Client: The target is a bacterial DUF3291 domain-containing protein: MPVVSVTRLRLRSAWFLPAFLFHAIRSQLQSKRAAGNISTQVLNDANLAFWTLTVWRDKDAMRAYMISGAHKTAMPKLMAWCDEAAMADWTQDHPAPPSWADAHKRLIAEGRRSKVRQPSRRQLDFVIPPPRA

The starting binder is a nanobody: QVQLVEYGGGSVQAGGYLRLSCVASGSISSESPMGWYRQAPGKERELVASIITFVFIFYADSVKGRFTISRDNAKNTVYLQMNSLKPEDTAVYYCAASIDLDPDKEYWGQGTQVTVSS

Predicted complex (target, then binder):
Amino acid sequence: MPVVSVTRLRLRSAWFLPAFLFHAIRSQLQSKRAAGNISTQVLNDANLAFWTLTVWRDKDAMRAYMISGAHKTAMPKLMAWCDEAAMADWTQDHPAPPSWADAHKRLIAEGRRSKVRQPSRRQLDFVIPPPRA
Amino acid sequence: QVQLVEYGGGSVQAGGYLRLSCVASGSISSESPMGWYRQAPGKERELVASIITFVFIFYADSVKGRFTISRDNAKNTVYLQMNSLKPEDTAVYYCAASIDLDPDKEYWGQGTQVTVSS
């Protein structure tokens, strides 16, 4: 069954934006080229927040992407650079990506926080603003 | 240990230009941000520009189109070309670098004064 993954990251300072974008572009290219990737979409939100929405053939394909390559290399840096980080994944019976609004609803309902080094108040309280495209 | 030393500050008339440079002693990864902050009297220090490569650059809105940041990793040097200077650009300019994954290991230069006269 197809698997959807949504991730929202917020940088704690624009200082990190060049380094973040360098790694984010590499991770986006990795996901688009990864075996079993059906789609990859990104959203540049307000207030230094960035969303990634990926759809995979199955959970094994998604996991293989997450633990390798540019994505794996970026994860420790992201925990230092971000003050908000949350993710959710779920299965669905079709390969079509959800809307950003539906992905946000899933993230609120089923998501989990990553352990960022310097969490914001919203991160501590698990408050996730809606995406602003 | 990394030490950062700024060069190129001074006084100019409005509309003038200056070029700052910052030389790092020690190893800074090409993936570690380097850049410039500034602090005017009585104001909080603010980010001016940061860079990892010549393609991945951030500028504060107040300096976009007037300032250009560049980086020469072979010389461990970051530059700030400041054109069309305004009196509100008057500040002490600080070079900064963050080493790898540890934001608690930020390094700062001692600063260089930039003064723009009306």

How does it sit on the target?

Consultant: Every structure and effect here comes from comparing computed predictions, and none is measured. Numbering runs sequentially along each chain, without an antibody scheme.

The binder surrounds target Trp15 with Pro33, Tyr37, Leu47, Ser50 and Ala96, and Ser50 and Ser98 hydrogen-bond to it. In CDR2, Ile52, Phe56 and Phe58 cover the helical surface around target Pro18. In CDR3, Asp102 and Asp104 form salt bridges with target Arg117.

Client: Ser98Arg replaces the CDR3 serine bonded to target Trp15. Would you expect it to help engagement?

Consultant: No, it should hinder engagement. No reliable pose emerges, but arginine is probably too long for a site where a small hydroxyl meets the tryptophan. The starting design remains the current lead.

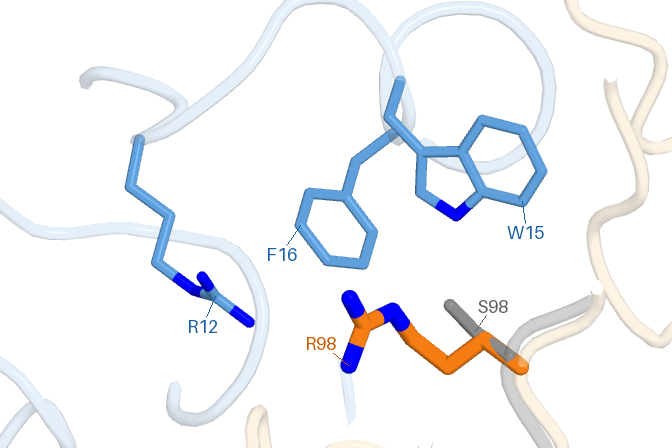
Ser98Arg overlaid on the earlier pose, with the old side chain gray, the new one orange, and target Arg12, Trp15 and Phe16 blue. In every panel, a dashed line is a polar contact in that particular model; the discussion ignores those that don't recur across predictions.

Client: Binder Phe56 lies against target Pro18, Leu21, Phe22 and Ile25, while Asp102 pairs with target Arg117. Is weaker binding predicted for Phe56Asp with Asp102Ile?

Consultant: Yes, weaker binding is predicted, and the placement is uncertain. Putting charge on a hydrophobic patch could hurt, as could removing a salt bridge; this variant cannot separate them.

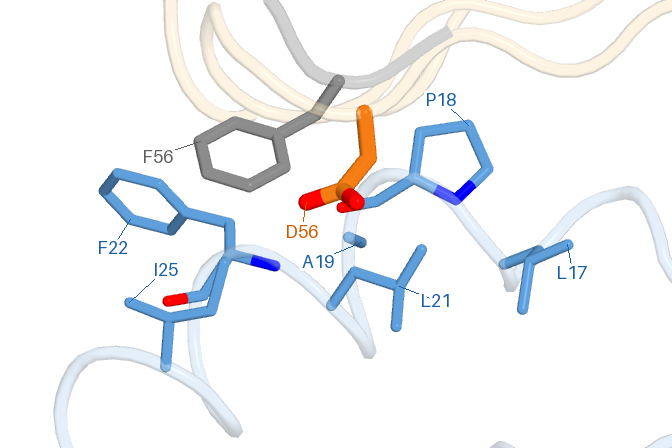
Phe56Asp overlaid on the earlier pose, near target Pro18, Leu21, Phe22 and Ile25.

Client: Ile51 in CDR2 only grazes target Pro18. Does Ile51Leu lose or gain predicted affinity?

Consultant: It is predicted to lose affinity, with no dependable pose. So marginal a contact does not explain the loss, though the altered branching might disturb the loop's support.

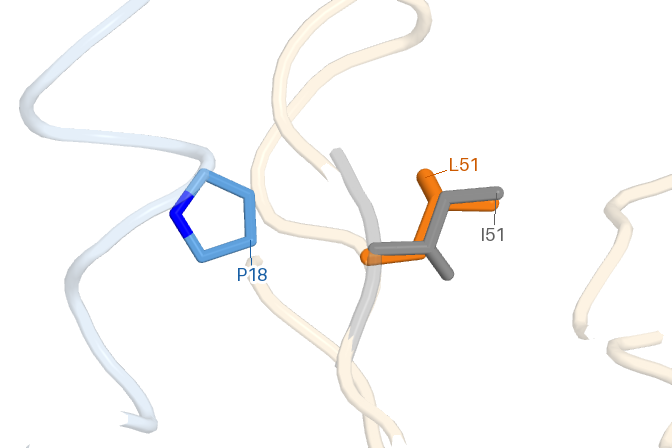
Ile51Leu overlaid on the earlier pose, beside target Pro18.

Client: Leu101 in CDR3 touches target Pro76 and Lys77, and its backbone hydrogen-bonds to target Arg117. Should Leu101Pro help?

Consultant: Yes, it should help, and this variant becomes the current lead. The proline makes no persistent target contact, so contacts do not explain the gain. Its ring restricts the backbone and may favor a useful loop shape.

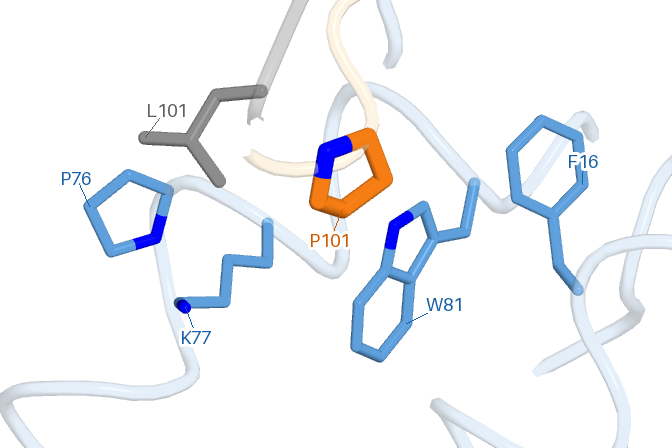
Leu101Pro with target Phe16, Pro76, Lys77 and Trp81.

Client: Phe56Tyr with Phe58Leu changes the CDR2 rings around target Pro18, the latter also touching target Ala14 and Leu17. Is this variant expected to bind less well than the current lead?

Consultant: Yes, much weaker binding is expected, without a convincing pose. Tyrosine may bring a hydroxyl into nonpolar surroundings, and leucine offers less surface than phenylalanine. Either or both could be responsible.

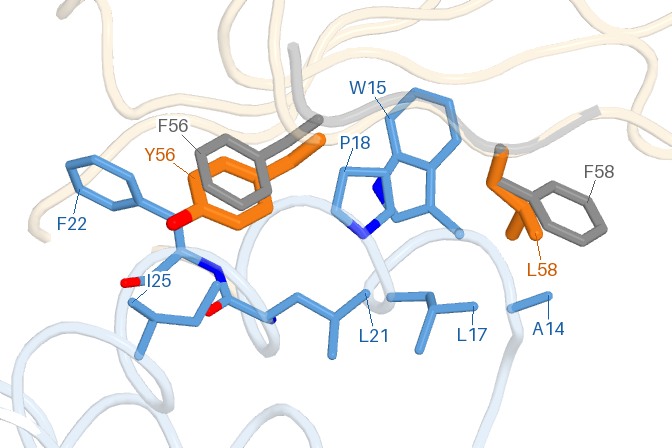
Phe56Tyr and Phe58Leu overlaid on the earlier pose, near target Ala14, Leu17, Pro18 and Phe22.

Client: Binder Pro101 has no regular partner on the target. Is Pro101Asn expected to lose or gain affinity?

Consultant: It loses predicted affinity, although Asn101 now touches target Trp81 and binder Pro103 reaches target Gln118. Proline's restraint on the loop may be worth more than these added contacts, and the proline stays.

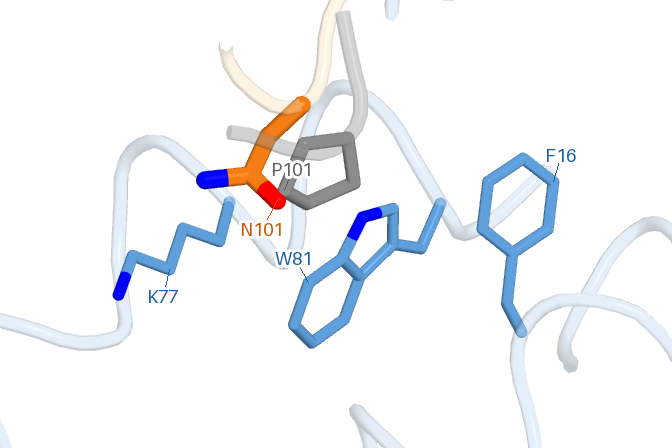
Pro101Asn with target Phe16, Lys77 and Trp81.

Client: Phe56Gly removes the ring lying on the target helix, and Pro101Ile replaces that same proline. Would you expect the pair to help?

Consultant: No, it should hinder engagement greatly, and the binder cannot be placed with confidence. Glycine gives up the hydrophobic packing, and both mutations could loosen their loops, so the blame cannot be assigned.

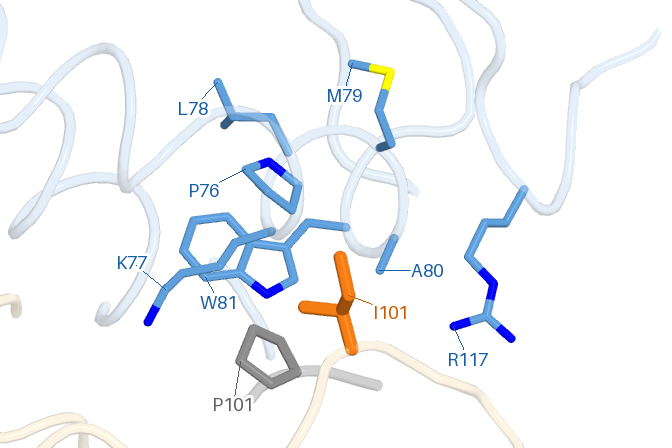
Pro101Ile overlaid on the earlier pose, near target Pro76, Lys77, Trp81 and Arg117.

Client: In the current lead, Ile52 of CDR2 contacts target Pro18, Ala19 and Phe22. Is the Ile52Leu variant predicted to bind less well?

Consultant: No, far better binding is predicted, and the mutation is carried forward. Leucine meets the same target residues. Moving the branch one carbon farther from the backbone presumably lets it fit the helix more comfortably.

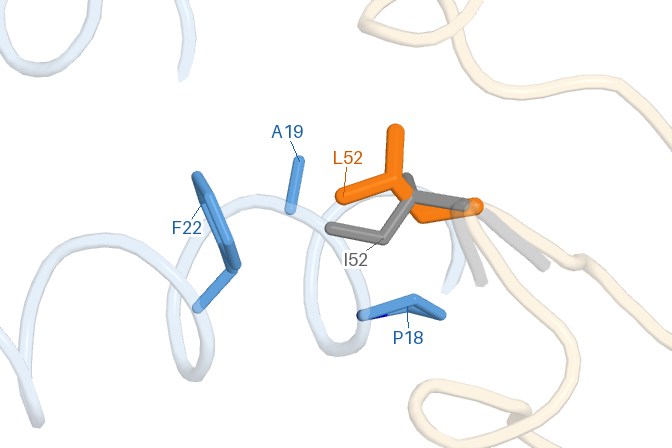
Ile52Leu with target Pro18, Ala19 and Phe22.

Client: Asp102Glu lengthens a CDR3 acid paired with target Arg117. Is modelled affinity lost or gained?

Consultant: Neither, by the prediction, so Asp102 stays. Glu102 has no lasting contact, while binder Asp104 trades a salt bridge with target Arg12 for a backbone hydrogen bond to it and packing on target Ala80. The bridge from position 102 seems dispensable, or else compensated.

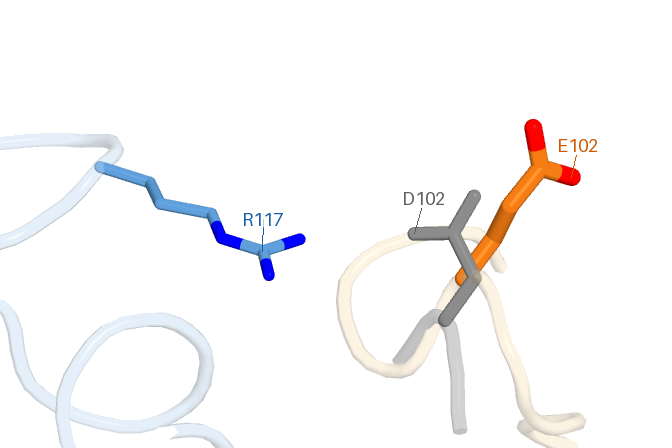
Asp102Glu with target Arg117.

Client: Pro33 in CDR1 rests against target Trp15. Would you expect Pro33Tyr to help engagement?

Consultant: No, it should hinder it severely. There is no trustworthy pose, but a large aromatic ring may crowd the space that the tryptophan occupies.

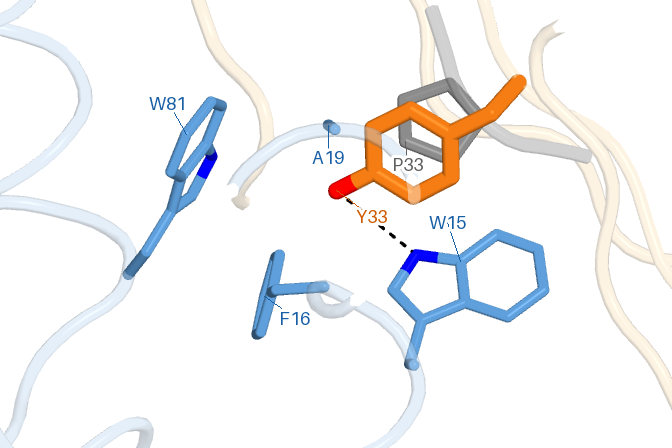
Pro33Tyr with target Trp15, Phe16, Ala19 and Trp81.

Client: Pro33Ile changes the same position, together with Pro103Leu in CDR3, where proline touches target Ala80 and Trp81. Is weaker binding expected?

Consultant: No, better binding is expected, and both join the current lead. Ile33 keeps target Trp15 and adds Phe16 and Ala19. Leu103 lies against target Lys77 and Trp81, while binder Asp102 loses its bridge to target Arg117. Broader hydrophobic packing probably helps, though neither mutation can be credited alone.

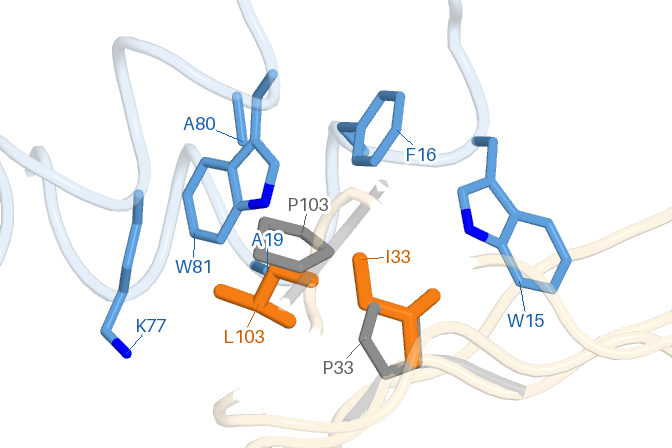
Pro33Ile and Pro103Leu with target Trp15, Phe16, Ala19, Lys77, Ala80 and Trp81.

Client: Binder Phe56 still spans target Pro18, Leu21, Phe22 and Ile25. Does Phe56Ala alone lose or gain predicted affinity?

Consultant: It loses affinity in the model. Alanine reaches only target Pro18, which suggests that the ring contributes by covering the hydrophobic residues farther along the helix.

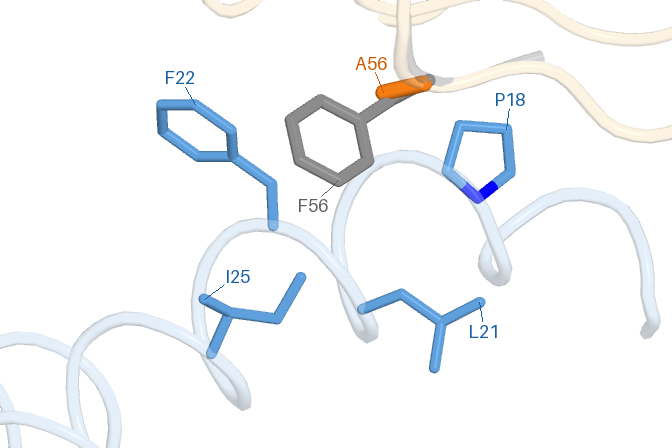
Phe56Ala with target Pro18, Leu21, Phe22 and Ile25.

Client: Ile99 in CDR3 makes no consistent contact with the target. Should Ile99Leu help?

Consultant: No, predicted engagement seems unaffected, and Ile99 is kept. Leucine finds no partner either, so a similar side chain probably changes little here.

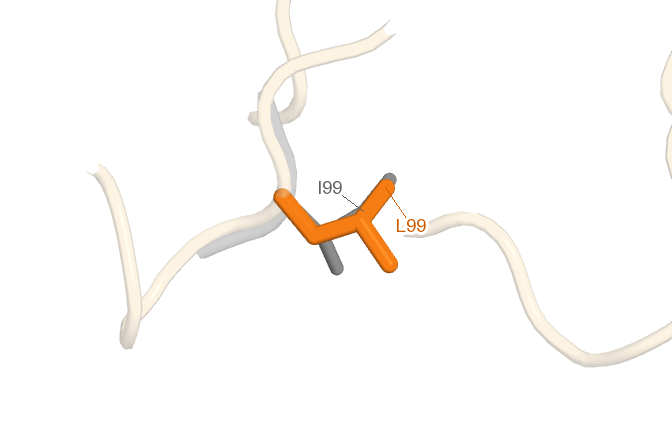
Ile99Leu, with no target residue near enough to draw.

Client: Leu52Ile restores the original residue where leucine meets target Pro18, Ala19 and Phe22. Would the variant be expected to bind less well than the current lead?

Consultant: Yes, far weaker binding is predicted. Isoleucine keeps those neighbors, but binder Glu31 loses a salt bridge with target Lys77, and binder Phe58 loses contact with target Leu17. The shape at position 52 may govern how the wider interface settles.

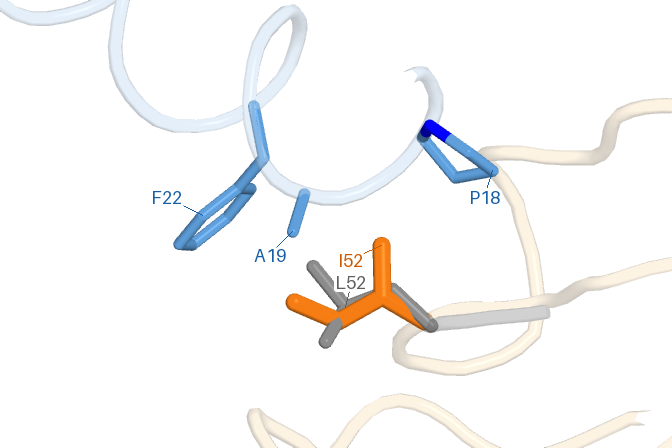
Leu52Ile with target Pro18, Ala19 and Phe22.

Client: Gly35 in CDR1 just brushes target Trp15. Does Gly35Arg lose or gain modelled affinity?

Consultant: A large loss is predicted, with no settled pose. Glycine probably leaves room for the tryptophan, and a long, charged side chain would intrude on it.

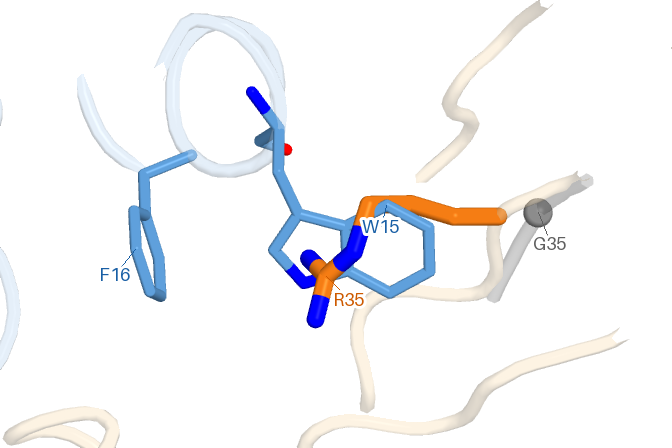
Gly35Arg overlaid on the earlier pose, near target Trp15 and Phe16.

Client: Neighboring Met34 also has only a glancing contact with target Trp15. Would Met34Asp with Gly35Ile help engagement?

Consultant: No, the pair should hinder it greatly, and the pose is again unreliable. Isoleucine may fill the tryptophan's space, while aspartate may put charge at a position that usually faces the nanobody core. Their separate effects are unknown.

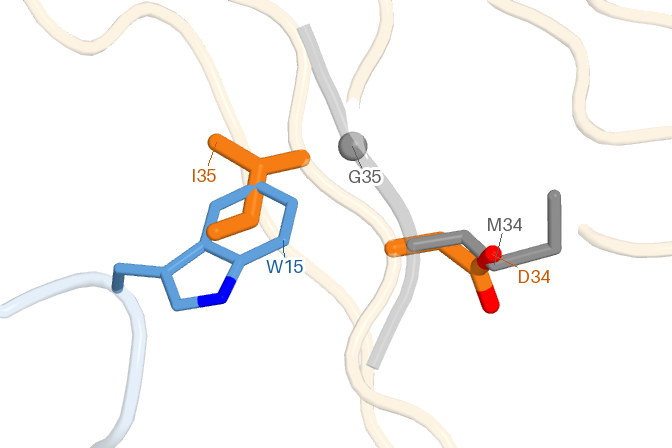
Met34Asp and Gly35Ile overlaid on the earlier pose, beside target Trp15.

Client: Asp104 in CDR3 rests against target Arg117 and forms a salt bridge with it. Is weaker binding predicted for Asp104Glu?

Consultant: No, comparable binding is expected, so the current lead stands. Glutamate preserves both interactions, perhaps because the flexible arginine accommodates the extra length.

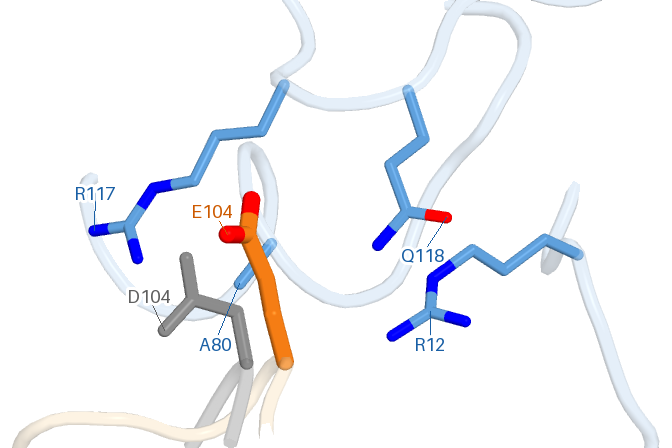
Asp104Glu with target Arg12, Ala80, Arg117 and Gln118.

Client: Phe56Val puts a branched aliphatic residue where the ring covers target Pro18, Leu21, Phe22 and Ile25. Is computed affinity lost or gained?

Consultant: Predicted affinity falls sharply. Like alanine, valine touches only target Pro18, so hydrophobicity without reach seems insufficient. The contacts do not explain why it fares worse than alanine, though branching near the backbone may be awkward here.

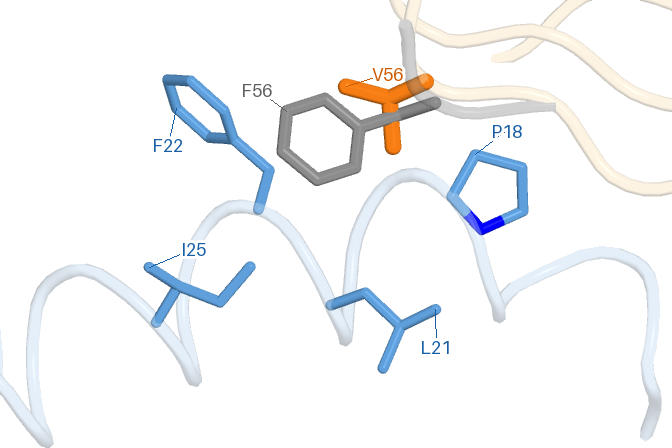
Phe56Val with target Pro18, Leu21, Phe22 and Ile25.

Client: Which design is best overall?

Consultant: The one carrying Pro33Ile, Ile52Leu, Leu101Pro and Pro103Leu. It has a confidently modelled interface and is predicted to bind far better than the start: QVQLVEYGGGSVQAGGYLRLSCVASGSISSESIMGWYRQAPGKERELVASILTFVFIFYADSVKGRFTISRDNAKNTVYLQMNSLKPEDTAVYYCAASIDPDLDKEYWGQGTQVTVSS

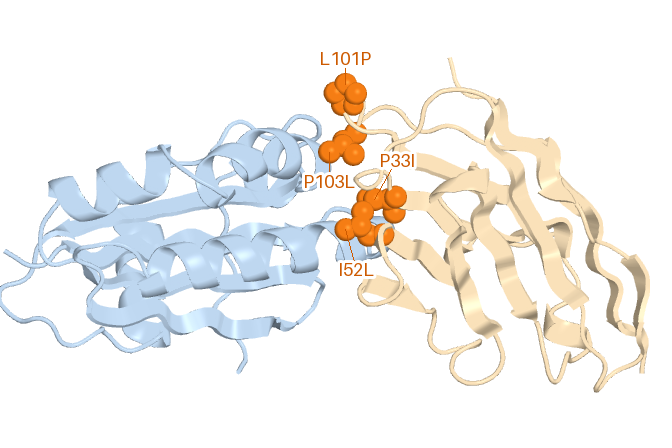
The final complex, with the target pale blue, the binder pale orange and the side chains that differ from the start as orange spheres.

Client: What does this target want from a binder?

Consultant: The predictions favor a fitted pocket for target Trp15, lined by binder Ile33, Tyr37, Leu47 and Ala96, with hydrogen bonds from Ser50 and Ser98 and room left by Gly35. Along the helix around target Pro18, they favor leucine over isoleucine at binder position 52 and a full phenylalanine ring at 56. Phe58 packs alongside, although its contribution is never isolated.

In CDR3 they favor proline at 101 and, in combination with Ile33, leucine at 103 against target Lys77 and Trp81. Acidic residues complement the target's positive charges: binder Glu31 and Asp100 pair with target Lys77, and either acid at 104 suits target Arg117.

They disfavor crowding the tryptophan pocket with tyrosine at 33 or arginine at 35 or 98, shrinking Phe56, and swapping Ile51 for leucine. On this largely hydrophobic surface, side-chain shape appears to matter even when size and chemistry are nearly identical.